# Reading the interface of a minibinder against a DUF402 protein

The target is a DUF402 domain-containing protein from Thermoactinomycetaceae: MKTVRAGEILRIESRKHGGAFHRSWKRSVVLDPGDPLLLANRDVEVTESDGRKWLSKGLALCQFHRNHWFNTIIMVDSTGSHRFYCNIASPYSLESQGLVYTDYDLDLLVEPDLTTRWLDRDEYEKNRRRLGYSREVTHRVEAAVAELEHLVTAGREPFTSGFVQKGVHLFLSYEKQLMG

The starting design is a minibinder of 73 residues: NDMGEVDNLTPAQLREMIAMFEDKLAKLKALLDEVAAIDPDSEEAEKIRADISYLKAMIINLHFQLGAKEQAQ

Predicted complex (target, then binder):
């Protein structure tokens, strides 16, 4: 299995169930190559499924897991204030094109005060039928929903200011690798 | 680049832009329901899904830009 090192630049690619391209982030730097894997990007070029490109302004810390069915994007402003956008998604794999995962439609928004809002629950139900999610997939999705809700309620990583501060500190050590 | 123009917007202008995009998003979701009822895997349905996905990502980024400007005050 391919491994990564701190300071390495990766492309991130999300796919739909069945393998169709969904979205990519052109360049992210590895901050912590462990488990969970932590990456960062700033002002990253995003490519949508129809080829449309745009620049996602700001610093994002991106946490991925070898064995959990979610990943977390932490958008951090210049004052250190932050928001969490958690995607229900397969664990990642490292492939020749970069870091790859399958998106499973549901997203959890977590505000700085840890209030939460699930986005697009109806989209998940429609895609489950349209794309034919197996019982194993639906079980994993439901477990990840419960796990995320528990982590937020308990105030556990990644939903701590200490984790966010650690990520920002690591980013400052590696941000030159994103330049150019 | 539209992202450079976002840097020049006031919080009030960002809120108006978010509201406009949220309205467009709701209309596209309703349109997708109609199109998908006929053929959920049609090229038209897939184009609408791509538009929805793009707008959601833009709205998230605009909310972040709004929060950053309000914190800077």
């Amino acid at each position: 299995m391919k491994t990564v090192r701190a300071g390495e630049i990766l492309r991130i690619e999300s796919r739909k169930h069945g393998g169709a391209f969904h979205r990519s982030w052109k360049r992210s730097v590895v901050l912590d190559p462990g488990d969970p894997l932590l990456l960062a990007n700033r002002d990253v070029e995003v490519t949508e499924s129809d080829g449309r490109k745009w620049l996602s302004k700001g610093l994002a810390l991106c946490q991925f897991h070898r064995n959990h069915w979610f990943n977390t994007i932490i958008m951090v402003d210049s004052t250190g204030s932050h928001r969490f956008y958690c995607n229900i998604a397969s664990p990642y794999s490292l492939e020749s094109q970069g870091l790859v995962y399958t998106d499973y439609d549901l997203d959890l928004l977590v505000e700085p005060d840890l209030t939460t809002r699930w986005l697009d629950r109806d989209e998940y139900e429609k895609n489950r039928r349209r794309l034919g999610y197996s019982r194993e997939v639906t079980h994993r999705v439901e477990a990840a929903v419960a796990e995320l809700e528990h982590l937020v309620t308990a105030g556990r990583e990644p939903f701590t200011s200490g984790f966010v501060q650690k990520g920002v500190h690591l980013f400052l050590s590696y941000e030159k690798q994103l330049m150019g | 680049n539209d992202m450079g123009e976002v840097d020049n917007l006031t919080p009030a202008q960002l809120r108006e832009m978010i509201a406009m995009f949220e309205d467009k998003l709701a209309k596209l979701k309703a349109l997708l329901d109609e199109v998908a009822a006929i053929d959920p895997d049609s090229e038209e349905a897939e184009k609408i899904r791509a538009d929805i996905s793009y707008l959601k990502a833009m709205i998230i980024n605009l909310h972040f830009q709004l929060g950053a400007k309000e914190q800077a005050q």

The binder lays its third helix across the target's strands, over target W54, M75 and Y85. The early part of that helix meets a charged region that includes target D120, E123 and R130, while its far end lies beside target D77, S78 and T79. All structures and outcomes here are computed predictions, and none comes from an experiment. Each variant is compared with the parent sequence, meaning the best design up to that point.

## The middle of helix 3 and its charged surroundings

Binder Y54, on helix 3, rests against target E48, R52 and W54. Would you expect Y54E to help this binder engage the target?

No, it is predicted to hinder engagement severely. The glutamate still reaches target E48 and R52, but it loses the tryptophan and sits near the negative charge of target D50. Binder A50 also loses its contact with that aspartate. Poorer packing and charge repulsion probably both contribute, and the tyrosine stays.

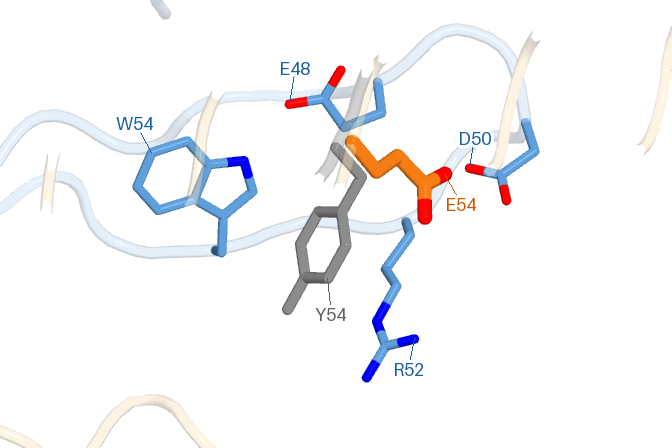
Y54E beside target E48, D50, R52 and W54, with the old side chain in gray, the new one in orange and target residues in blue. Each close-up shows one of several predicted models, with close polar atoms joined by dashes; a bond that most other predictions lack is treated as absent in the text.

Binder R49, earlier in the same helix, lies against target R130, although both are positive. Does R49A push the binder's affinity up or down?

Down, according to the prediction, so the arginine stays. Alanine makes no lasting target contact, and the salt bridge between binder E46 and target R130 disappears. The long arginine may help hold R130 in place for that bridge, a benefit that could outweigh the repulsion.

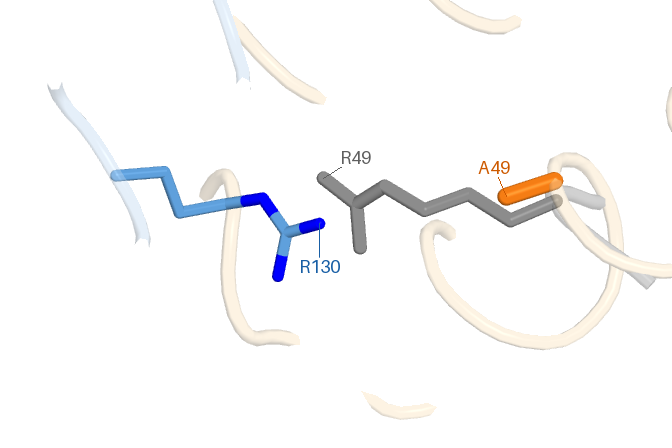
R49A shown with target R130.

On helix 3, binder K56 forms salt bridges with target D120 and E123, while binder Q65 hydrogen-bonds to the backbone of target K57. If K56Y+Q65E were made, would you call the result a stronger or weaker binder?

Much weaker, as modelled, and neither mutation is kept. The binder adopts a different pose, in which its Y56 meets target V76, G80 and V168 and its E65 has no stable partner. Changing both positions may unsettle the original arrangement, but this variant cannot divide the blame.

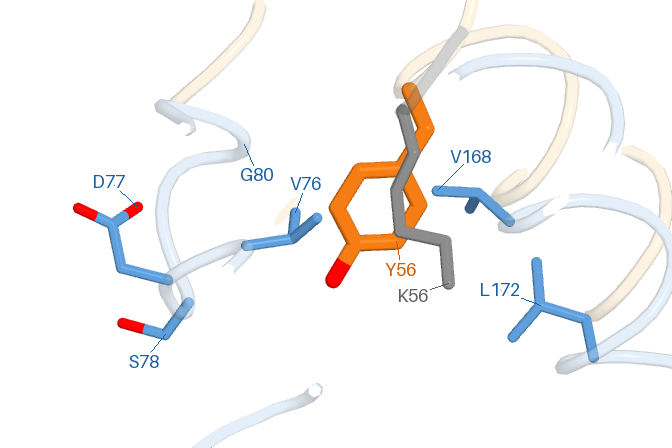
K56Y near target V76, G80 and V168, with the old binder overlaid on the new pose.

## The binder's ends and the target's strands

Binder N1, at the start of the chain, has no lasting target contact, while binder A68, late in helix 3, touches target D77. Is binding lower or higher after N1M+A68D?

Predicted binding is higher, and both mutations enter the parent sequence. Binder M1 remains free of steady contacts. Binder D68 stays against target D77 despite their like charges and hydrogen-bonds to the backbone and side chain of target S78. Elsewhere, binder N61 gains packing against target S56, and binder K47 is no longer close to the positive target R52. A carboxylate is a good acceptor for backbone amides and serine hydroxyls, so the new bonds are a plausible cause, though the two mutations are not tested separately.

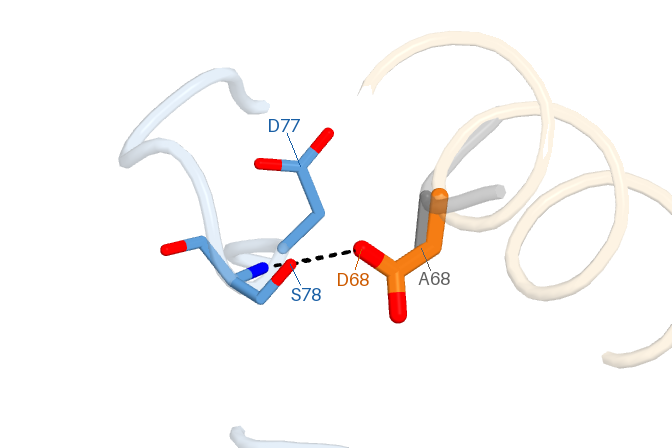
A68D beside target D77 and S78.

In this parent sequence, binder Y54 still lies against target E48, R52 and W54. Is Y54Q good or bad for binding?

Bad, the prediction says, and it is set aside. Glutamine touches target E48 and hydrogen-bonds to target R52, but loses target W54. The salt bridge from binder K29 to target D120 also goes. Since even a neutral replacement suffers, losing the tryptophan contact seems to carry a cost of its own.

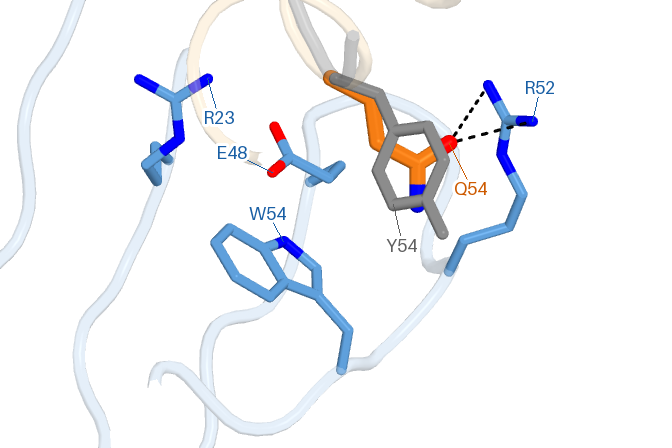
Y54Q among target R23, E48, R52 and W54.

Binder F64, on helix 3, nestles against target G58, M75, V76 and D77. Would you expect F64Y to help the binder engage?

No, modelled engagement seems unaffected, and phenylalanine stays. Tyrosine keeps those neighbours, touches target K57 and hydrogen-bonds to the backbone of target V76. Binder N61 also gains packing against target K57. The shared aromatic ring probably does the work, with the new bond perhaps only repaying the cost of taking a hydroxyl out of water.

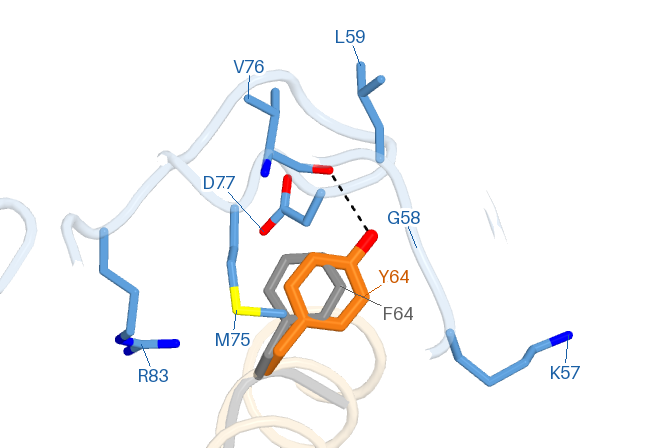
F64Y among target K57, G58, M75, V76 and D77.

Binder K56 lies against target D120 and pairs with the charges of both D120 and E123. In your opinion, does K56Y alone move affinity up or down?

Computed affinity goes down, so the lysine remains. Tyrosine still touches target D120 but cannot form the salt bridges, and binder N61 loses its packing against target S56. The lost charge need not be the cause: a broad, rigid ring may fit poorly here and disturb the seating of the helix farther along.

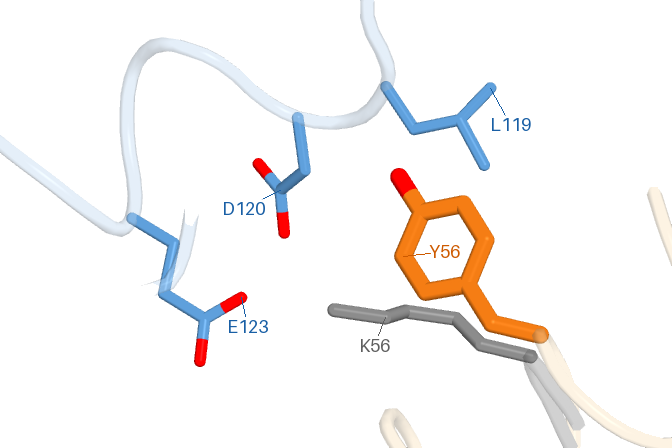
K56Y beside target L119, D120 and E123.

## Helix 1 and the target loop around S78

Binder M3, on helix 1, touches target W54, L55 and K57. Would M3L make a stronger or weaker binder?

Neither, as its predicted binding is comparable to before, and the parent sequence stands. Leucine keeps only the contact with target W54, which suggests that methionine's other contacts add little.

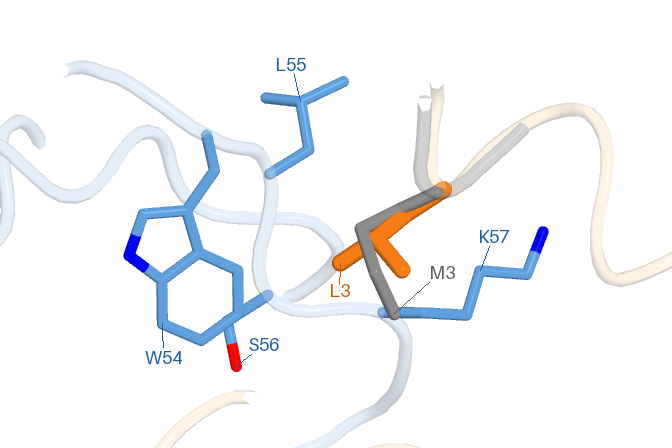
M3L near target W54, L55, S56 and K57.

Binder D68 sits against target D77 and hydrogen-bonds to target S78. Is binding lower or higher after D68Y?

Lower in the model, so aspartate is retained. Tyrosine gives up the bonds to target S78, instead touching target D77, S81, H82 and R83 and bonding to the backbone of target M75. Binder F64 also reaches target R83, but binder N61 loses its contacts with target W54 and S56. Accommodating the ring seems to cost interactions worth more than the new ones.

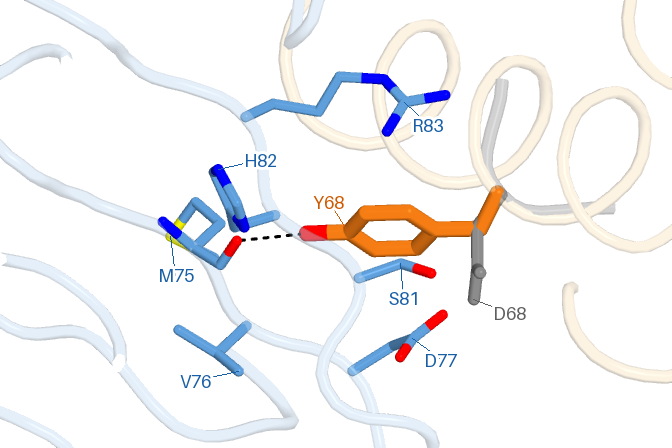
D68Y near target M75, D77, S81, H82 and R83, with the old binder overlaid on the new pose.

Binder M3 offers a nonpolar side chain to target W54, L55 and K57. Is M3E good or bad for binding?

Neither good nor bad, by prediction, and methionine stays. Glutamate holds no steady contact with the target, so this position appears to contribute little even when it does touch.

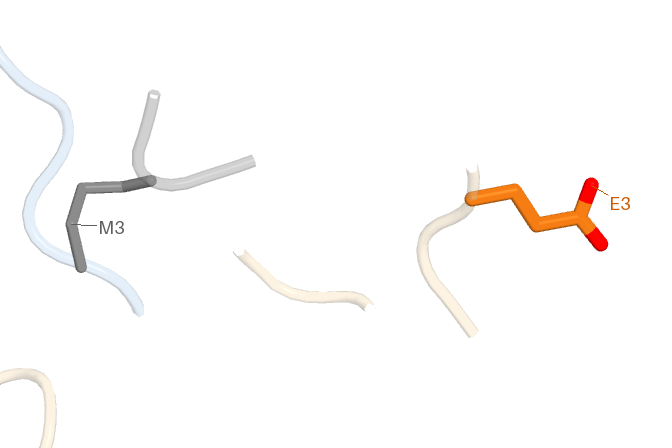
M3E with the old binder overlaid on the new pose and no target residue near enough to draw.

Binder Q71, near the tip of helix 3, only grazes target D77 and T79. Would you expect Q71N to help the binder engage?

Yes, it is predicted to help, and it joins the parent sequence. Asparagine hydrogen-bonds to target D77 and settles against target T79. It carries the same amide on a chain one carbon shorter, which probably places the group better and leaves less flexibility to lose on binding.

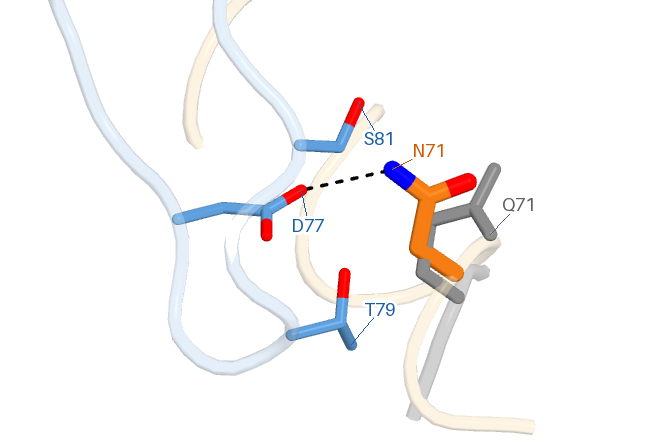
Q71N beside target D77, T79 and S81.

One helical turn away, binder D68 still bonds to target S78 while lying against the negative target D77. Does reversing its charge with D68R push affinity up or down?

Sharply down, as computed, and the mutation is rejected. Arginine touches target D77 without forming a salt bridge, and the bonds to target S78 vanish. Binder N61 again loses target W54 and S56. Both large replacements suffer the same losses, suggesting that this spot suits a short hydrogen-bond acceptor more than an opposite charge.

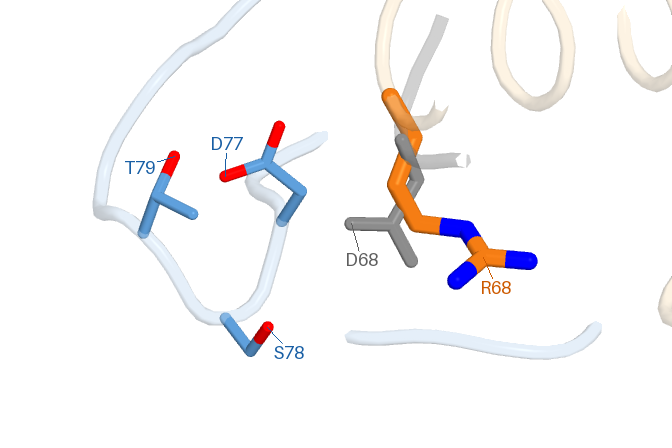
D68R beside target D77, S78 and T79.

## Around target W54, K57 and the charged flank

Binder Y54 spans target E48, R52 and W54. If Y54K were made, would you call the binder stronger or weaker?

Neither, since modelled binding is about the same, and tyrosine is kept. Lysine lies against target E48 and W54, although its charge comes close to target R52. Unlike glutamate and glutamine, it preserves the tryptophan contact, so its long hydrocarbon stem may stand in for the ring.

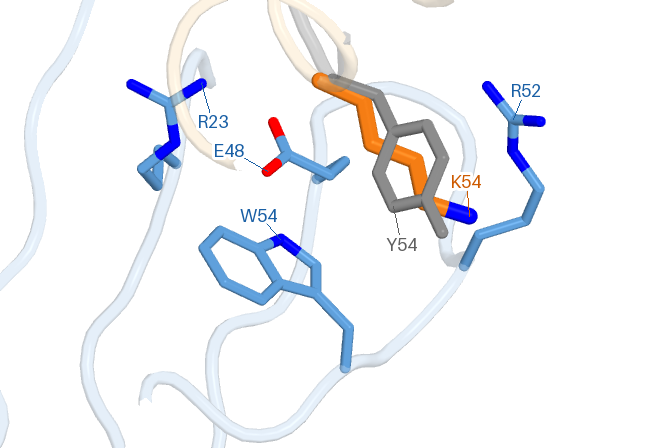
Y54K among target R23, E48, R52 and W54.

Binder K56 retains its salt bridges to target D120 and E123. Is binding lower or higher after K56L?

Predicted binding is essentially the same, leaving the parent sequence unchanged. Leucine exchanges the bridges for contact with target L119, while binder K47 comes near the like-charged target R52. Nonpolar packing can apparently replace the charge pairs, which points to shape as the likelier problem with tyrosine here.

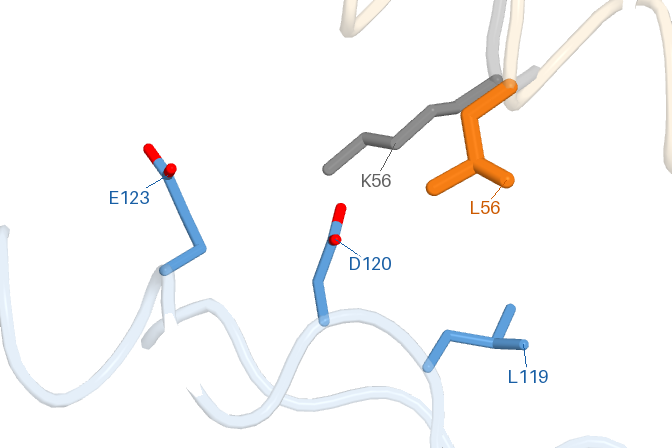
K56L beside target L119, D120 and E123.

Binder Q65 now leans on target K57 without the backbone hydrogen bond it has in the starting design. Is Q65V good or bad for binding?

Good, in the prediction, and it is carried forward. Valine keeps the contact with target K57, and binder N61 and F64 now pack against that lysine too. A compact nonpolar side chain may suit the lysine's hydrocarbon stem and let this stretch of helix settle more snugly.

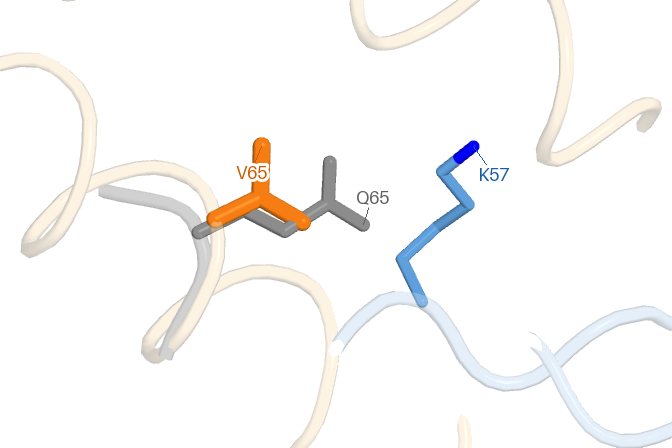
Q65V shown with target K57.

Binder P40, in the loop before helix 3, touches target R130. Binder N61, within that helix, lies against target W54, S56 and K57 and hydrogen-bonds to the K57 backbone. Would you expect P40W+N61L to help engagement?

No, it is predicted to hinder it greatly, and both mutations are dropped. Binder W40 reaches target K126 as well as R130. Binder L61 still touches target W54 and K57 but loses target S56 and the backbone bond. Target K57 gains packing with binder D7 and loses it with binder F64, and binder M3 leaves target L55. Leucine may strand a backbone group without a partner, or tryptophan may crowd the target's helix, but the pair does not reveal which matters.

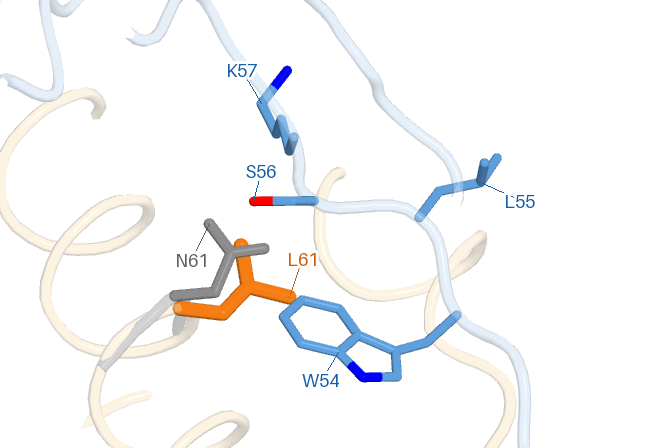
N61L beside target W54, L55, S56 and K57.

## The whole interface

The best design carries N1M+Q65V+A68D+Q71N: MDMGEVDNLTPAQLREMIAMFEDKLAKLKALLDEVAAIDPDSEEAEKIRADISYLKAMIINLHFVLGDKENAQ

It is predicted to bind far better than the starting design, and its interface is modelled with confidence.

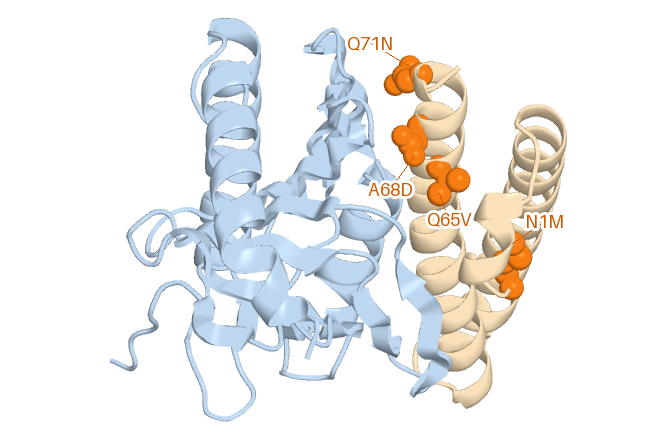
The whole final complex, with the target in pale blue, the binder in pale orange and the side chains that differ from the start as orange spheres.

The predictions favor an interface carried by helix 3, with short polar side chains near its tip: aspartate at binder position 68 to bond with target S78, and asparagine at 71 to bond with target D77. Over the strands, they favor a compact valine at binder position 65 and accept either phenylalanine or tyrosine at 64. Binder position 54 does best with a side chain that reaches target W54, as tyrosine and lysine do. Binder N61 looks worth keeping for its backbone hydrogen bond, although it is never changed alone.

On the charged flank, the predictions favor keeping binder R49 against target R130 and accept lysine or leucine at binder position 56. Binder position 3 is tolerant. The binder changes to avoid are large side chains at 68, glutamate or glutamine at 54, tyrosine at 56 and alanine at 49. Before removing a like charge next to this target, check what packing and hydrogen bonds would leave with it.